User: A methionine on a strand of peptide deformylase lies in the site this minibinder is modelled against. How should I read the comparisons between its mutants?

Target: MSILKIARMGHPVLLAPAAVVEDVDAPEVQALIGAMAETLADAGGVGLAAPQVHVPLRLFLFHVPASRAEGGIALPLRAVINPMVTPLEGEGKELGWEGCLSIPGLRAAVPRWKAIRLAGVSQEGEAFEEIFTGFAARVVQHETDHLEGVLYPMRMEDFRLFGYNEELDRYGQELL

Starting binder: SARQRALDEIYARYRRLLDDGRRMGPHMFERARKDGVAIALQTAKRKGLDEAAVRARLAEIHPEAQVLMEADERRRRQ

Predicted structure:
Amino acid sequence: MSILKIARMGHPVLLAPAAVVEDVDAPEVQALIGAMAETLADAGGVGLAAPQVHVPLRLFLFHVPASRAEGGIALPLRAVINPMVTPLEGEGKELGWEGCLSIPGLRAAVPRWKAIRLAGVSQEGEAFEEIFTGFAARVVQHETDHLEGVLYPMRMEDFRLFGYNEELDRYGQELL
Amino acid sequence: SARQRALDEIYARYRRLLDDGRRMGPHMFERARKDGVAIALQTAKRKGLDEAAVRARLAEIHPEAQVLMEADERRRRQ
Repeated sequence: MSILKIARMGHPVLLAPAAVVEDVDAPEVQALIGAMAETLADAGGVGLAAPQVHVPLRLFLFHVPASRAEGGIALPLRAVINPMVTPLEGEGKELGWEGCLSIPGLRAAVPRWKAIRLAGVSQEGEAFEEIFTGFAARVVQHETDHLEGVLYPMRMEDFRLFGYNEELDRYGQELL
Repeated sequence: SARQRALDEIYARYRRLLDDGRRMGPHMFERARKDGVAIALQTAKRKGLDEAAVRARLAEIHPEAQVLMEADERRRRQ
């Protein structure tokens, strides 16, 4: 069991492109996935990218609770390795609230593609391609951005829609 | 054969990723190439295919990308 330290905005590891994972089966990659899973569970949230735990590799974990999932069916925790995200541009973008474990206490409205295709490799080493929409698409885009050194403020268009969670819990729904 | 079908699937996926990357610009083309090679080689490893042969074939699969990459490599070495 390992709880990893989470890098906070300002740390250079969050600003650089991450390296390709050469061997998914490597024991150190599998151990990292396990430690990231424990770290995400401890910190709370829906996703965690390897650069956020000071490991600059193209790897992230995510899950979607049933309450946020289209169709009401949760997406269980999974690892995504060497991802490539392609927007399905015909669906357009939508604005939605995002927070980040590397920017604690804050959230912002961020425009994201409504639908995307994700290609990558699973924890088991199986290549996959899968279409995500809605909140799952948002999470995947957010986590993939970390692997490019992009944080959600870099995607914002309206800085009036950015603030402390306590304030936005009370007033934020009316802003969208 | 099953082996040839697996190879065909690997190469078809690589082509799709490159095509997607090209439509999104030069940065994304480079990303698609790097991730696409890694995805293809991991798949080859998992299926017991010759990784070196797959890597060599990927270099030939998209001649436009190969030519650009070879030209860039030569410039960097000078």

Advisor: All structures and binding effects are computed, not measured. Each mutant is built on and compared with the current lead, initially the starting binder.

User: Would the M24V, Q42S mutant be preferred over the current lead?

Advisor: No, the lead is predicted to bind far better. Binder Met24 rests on target Thr86 and Pro87, which valine fails to hold. Binder Gln42 hydrogen-bonds to the target's Val24 backbone and touches Val121 and Gly125; serine keeps only Val121. Lost reach at either position could be responsible.

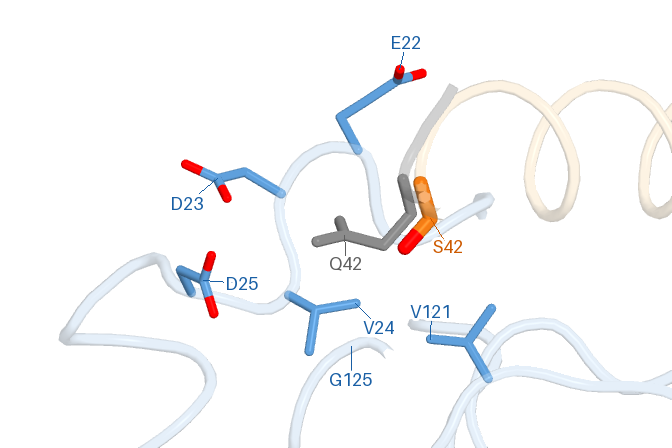
Q42S near target Val24, Val121 and Gly125, with the old side chain gray, the new one orange and target residues blue. Each close-up shows one of several predicted models, with close polar atoms joined by dashes; the text follows the consensus of the predictions, so the two can differ.

User: Can R31F, D35Y and A38Y be regarded as beneficial?

Advisor: No, they are predicted to be highly detrimental. In the lead, binder Arg31 and Asp35 form salt bridges with target Glu148 and Arg58 respectively, while binder Ala38 grazes target Val20. The mutant cannot be placed reliably, perhaps because three aromatic rings add bulk while removing both charges.

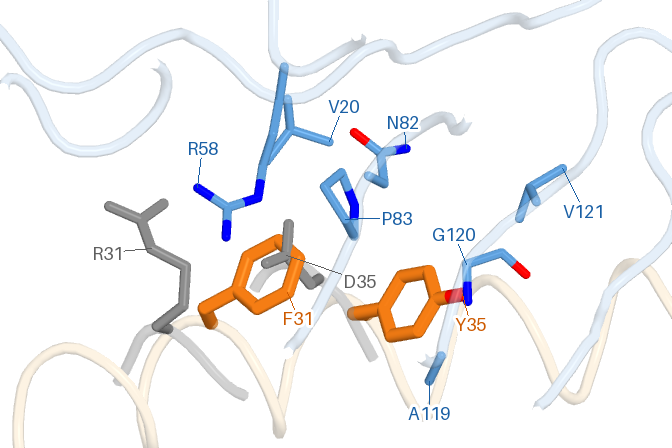
R31F and D35Y near target Val20, Arg58 and Asn82.

User: What are G21A and R31L likely to do to binding?

Advisor: Diminish it greatly, the prediction says. No dependable complex emerges. Leucine cannot replace binder Arg31's bridge to target Glu148, and a methyl at binder position 21 might crowd target Met84, which the glycine just brushes.

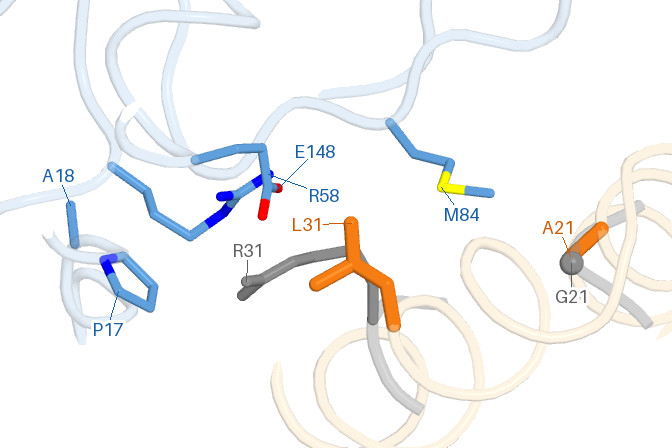
R31L and G21A laid onto the lead's pose, near target Arg58, Met84 and Glu148.

User: Claim: the R16A, D20A, M24G mutant binds better than the lead. Agree or disagree?

Advisor: Disagree; predicted binding is far worse. These substitutions strip the first helix of side chains that pair with target Glu129, hydrogen-bond to Thr86 and cover Pro87. The mutant has no clear binding mode, and no single loss can be blamed.

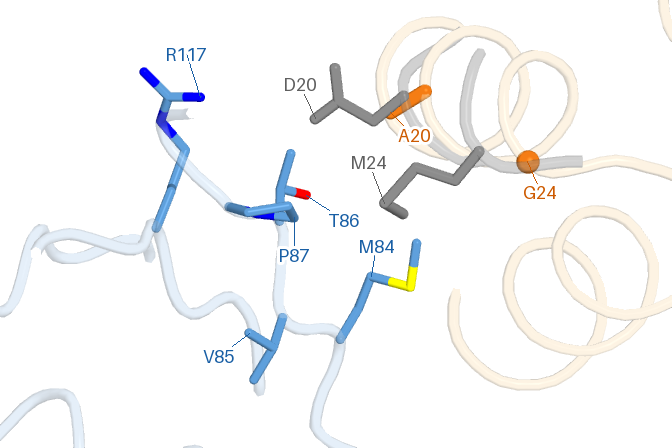
M24G and D20A laid onto the lead's pose, near target Thr86, Pro87 and Arg117.

User: Would L17A with M24Q be preferred?

Advisor: No, the lead is expected to bind better. Binder Leu17 lies against target Met84, which alanine scarcely reaches. Glutamine at binder position 24 keeps target Pro87 but loses Thr86. Thinner nonpolar coverage of this strand may explain the decline.

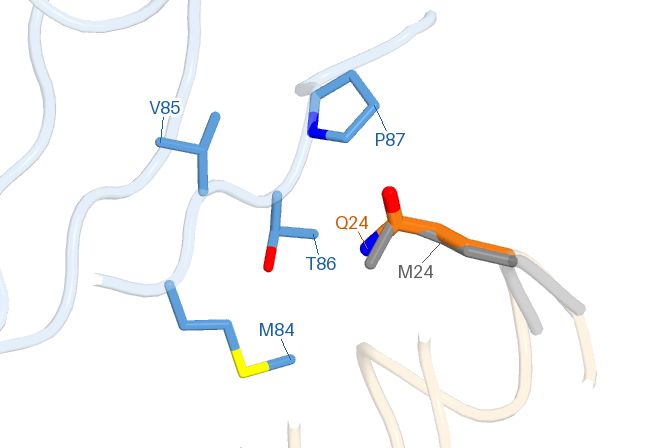
M24Q near target Thr86 and Pro87.

User: Can R13L, I39V and R46V be considered helpful?

Advisor: No, they are very harmful to modelled binding. Binder Arg13 and Arg46 pair with target Glu129 and Glu126, while binder Ile39 sits over target Gly120 and Val121. The mutant's placement is uncertain, plausibly because it gives up two salt bridges and shortens a packing side chain.

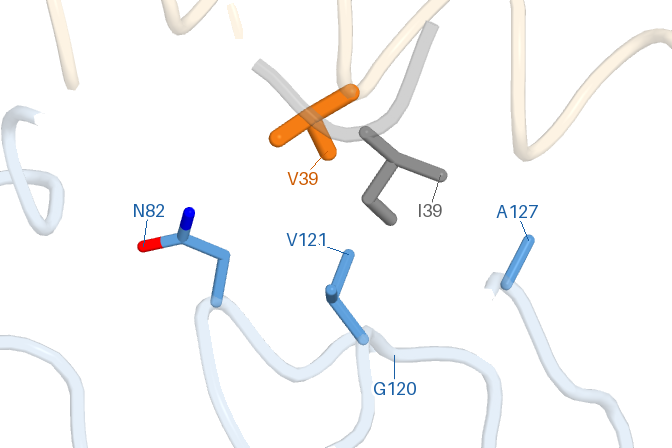
I39V near target Gly120 and Val121.

User: What's A32I likely to do?

Advisor: Sharply weaken predicted binding. Binder Ala32 sits directly against target Met84, and with isoleucine no convincing complex forms. This substitution comes alone, so the effect belongs to it; probably a larger, branched side chain has no room there.

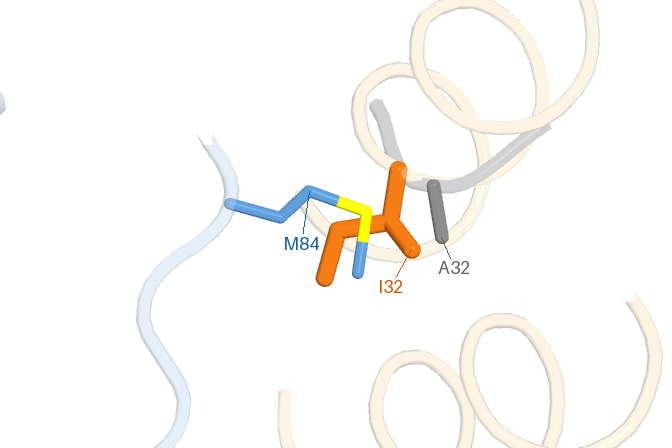
A32I beside target Met84.

User: Claim: T43S with E51R makes a better binder. Agree?

Advisor: Agree, it is predicted to bind better, and it becomes the current lead. Binder residue 43 only skims target Ala127 as either threonine or serine, and binder residue 51 makes no lasting target contact either way. The contacts don't explain the gain.

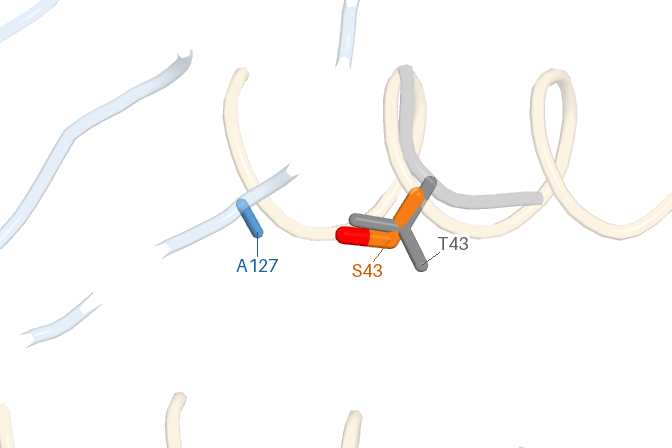
T43S beside target Ala127.

User: Would the D20Y, M24L, I39N mutant be preferred over this lead?

Advisor: No, the lead's computed binding is far stronger. There, binder Asp20 hydrogen-bonds to target Thr86 and also pairs with target Arg117. Tyrosine removes that charge, leucine reshapes the side chain over target Pro87, and asparagine brings a polar group to target Val121. Any could contribute, since the mutant has no trustworthy pose to inspect.

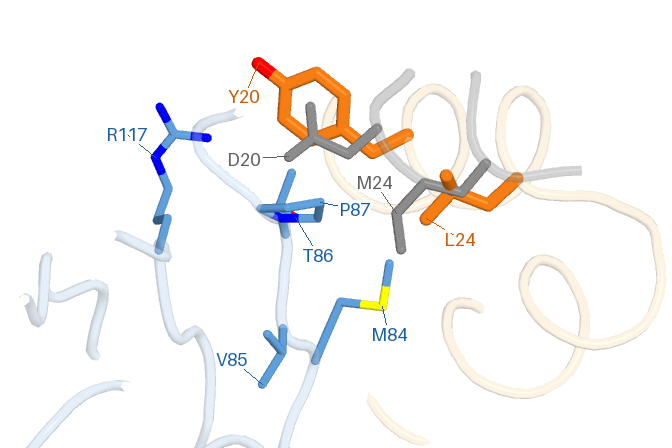
D20Y and M24L laid onto the lead's pose, near target Thr86, Pro87 and Arg117.

User: Can K34Q, Q42S and K45Y be regarded as beneficial?

Advisor: No, they are strongly detrimental in the prediction. Binder Ser42 again misses the target's Val24 backbone, and tyrosine forfeits binder Lys45's bridges to target Asp23 and Asp25. Binder Arg46 switches from target Glu126 to Asp25, while binder position 34 stays marginal. Both mutants carrying Q42S fare badly, which suggests the glutamine matters without isolating it.

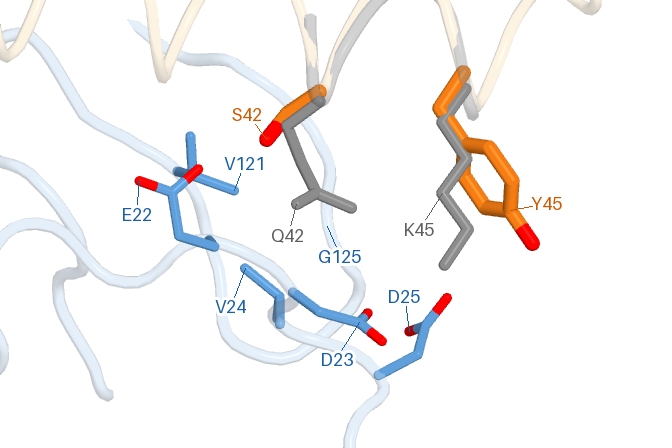
Q42S and K45Y near target Asp23, Val24 and Asp25.

User: What are R31G and R76H likely to do?

Advisor: Reduce expected binding by a wide margin. Glycine abandons binder Arg31's bridge to target Glu148 and its packing against target Arg58, and binder Met28 leaves target Met84. Binder position 76 has no stable contact before or after, so Arg31 is the likelier cause, despite lying near another positive charge.

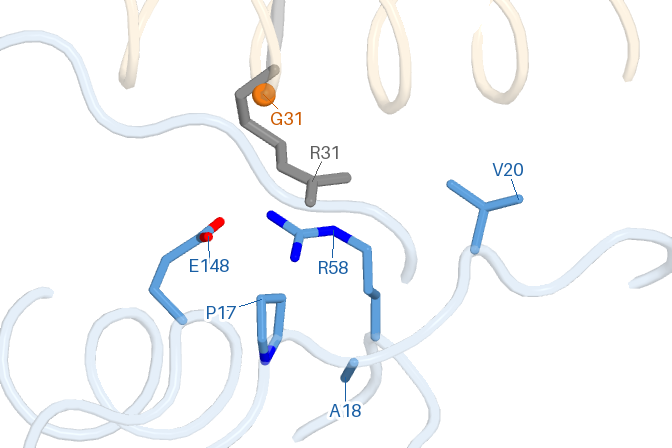
R31G near target Arg58 and Glu148.

User: Claim: Y14F, H62D and D72A improve on the lead. Agree or disagree?

Advisor: Agree, modelled binding improves, making this the current lead. None of the three positions holds the target beforehand, and afterwards only binder Ala72 grazes target Glu22. Elsewhere, binder Arg75 gains a bridge to that glutamate and binder Leu17 reaches target Ala119, though binder Arg23 nears the like-charged target Arg117. Removing an acid near Glu22 may help, but the credit cannot be divided.

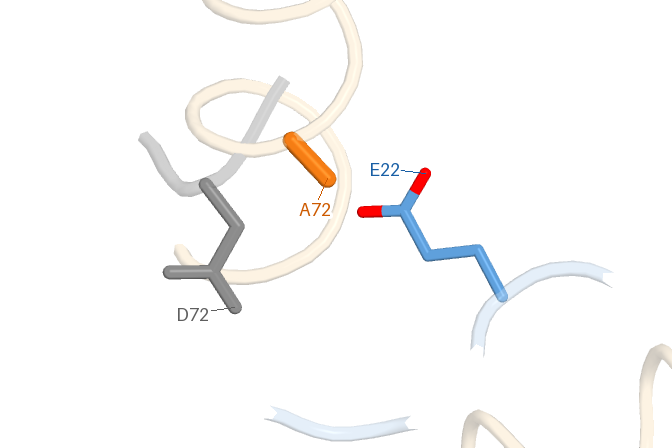
D72A beside target Glu22.

User: Would D20T with D35W be preferred?

Advisor: No, the lead is predicted to bind better. Binder Thr20 touches target Met84 and Thr86 but lacks aspartate's hydrogen bond and its bridge to target Arg117. Binder Trp35 lies on target Arg58 and Met84, giving up the Arg58 bridge and the Asn82 contact. Binder His27 also loses a hydrogen bond to target Glu148. The new packing apparently fails to compensate.

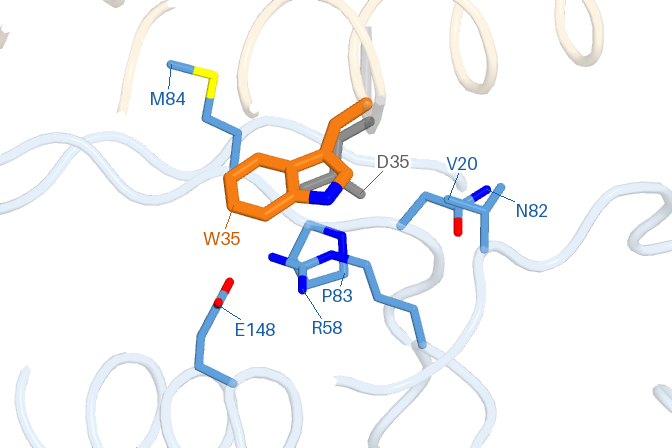
D35W near target Arg58, Asn82 and Met84.

User: Can D35V be regarded as beneficial?

Advisor: Yes, it benefits predicted binding and joins the current lead. Like aspartate, binder Val35 nestles against target Arg58 and Asn82, but without the salt bridge. A compact nonpolar group may fill this spot at a lower cost of shedding water. Tyrosine and tryptophan may be too large, though both come with other substitutions.

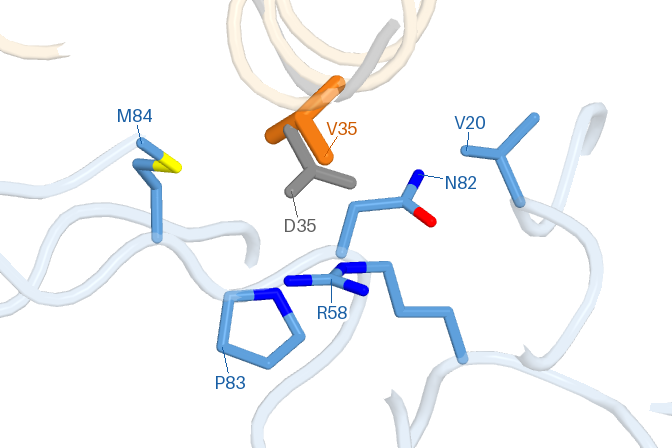
D35V near target Arg58 and Asn82.

User: What are D20P and R46M likely to do?

Advisor: Diminish computed binding. Binder Pro20 still touches target Thr86 but loses both polar links, and proline can distort a helix. Binder Met46 keeps target Gly125 but loses the Glu126 bridge and the hydrogen bond to Glu124's backbone. Target Met84 gains binder Val35 as a partner but loses binder Met28 and Ala32.

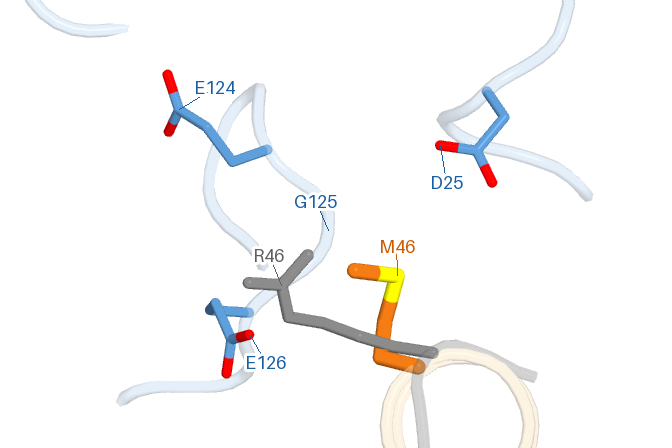
R46M near target Glu124, Gly125 and Glu126.

User: Which design comes out best, and what does this target want?

Advisor: The lead carrying Y14F, D35V, T43S, E51R, H62D and D72A is predicted to bind far better than the start, with a confidently modelled interface.

Its sequence: SARQRALDEIYARFRRLLDDGRRMGPHMFERARKVGVAIALQSAKRKGLDRAAVRARLAEIDPEAQVLMEAAERRRRQ

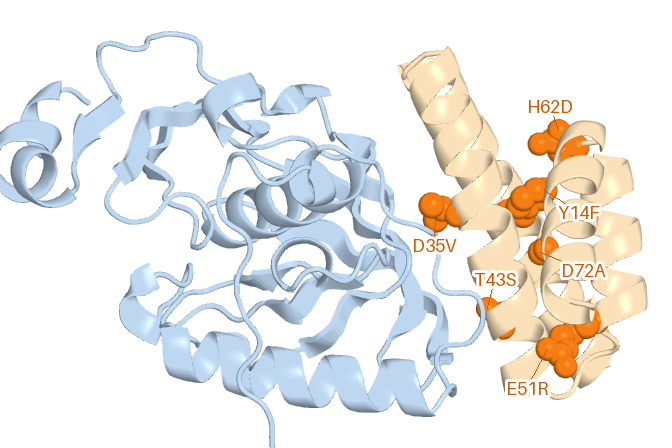
The final complex, with the target pale blue, the binder pale orange and side chains that differ from the start as orange spheres.

The predictions favor a closely fitted nonpolar centre: binder Leu17, Met28 and a small Ala32 around target Met84, binder Met24 on target Pro87, binder Ile39 over target Gly120 and Val121, and a compact binder Val35 against target Arg58 and Asn82.

Around it, they favor positive side chains facing the target's acids: binder Arg13 and Arg16 at Glu129, Arg31 at Glu148, Lys45 at Asp23 and Asp25, Arg46 at Glu126, and Arg75 and Arg76 at Glu22. Binder Asp20 supplies polar links to target Thr86 and Arg117, and binder Gln42 reaches the target's Val24 backbone.

They disfavor added bulk at binder position 32, aromatics at 35, shortened packing residues and loss of those surrounding polar links. Only A32I and D35V are tested alone, so the other preferences are inferred from combined substitutions and modelled contacts.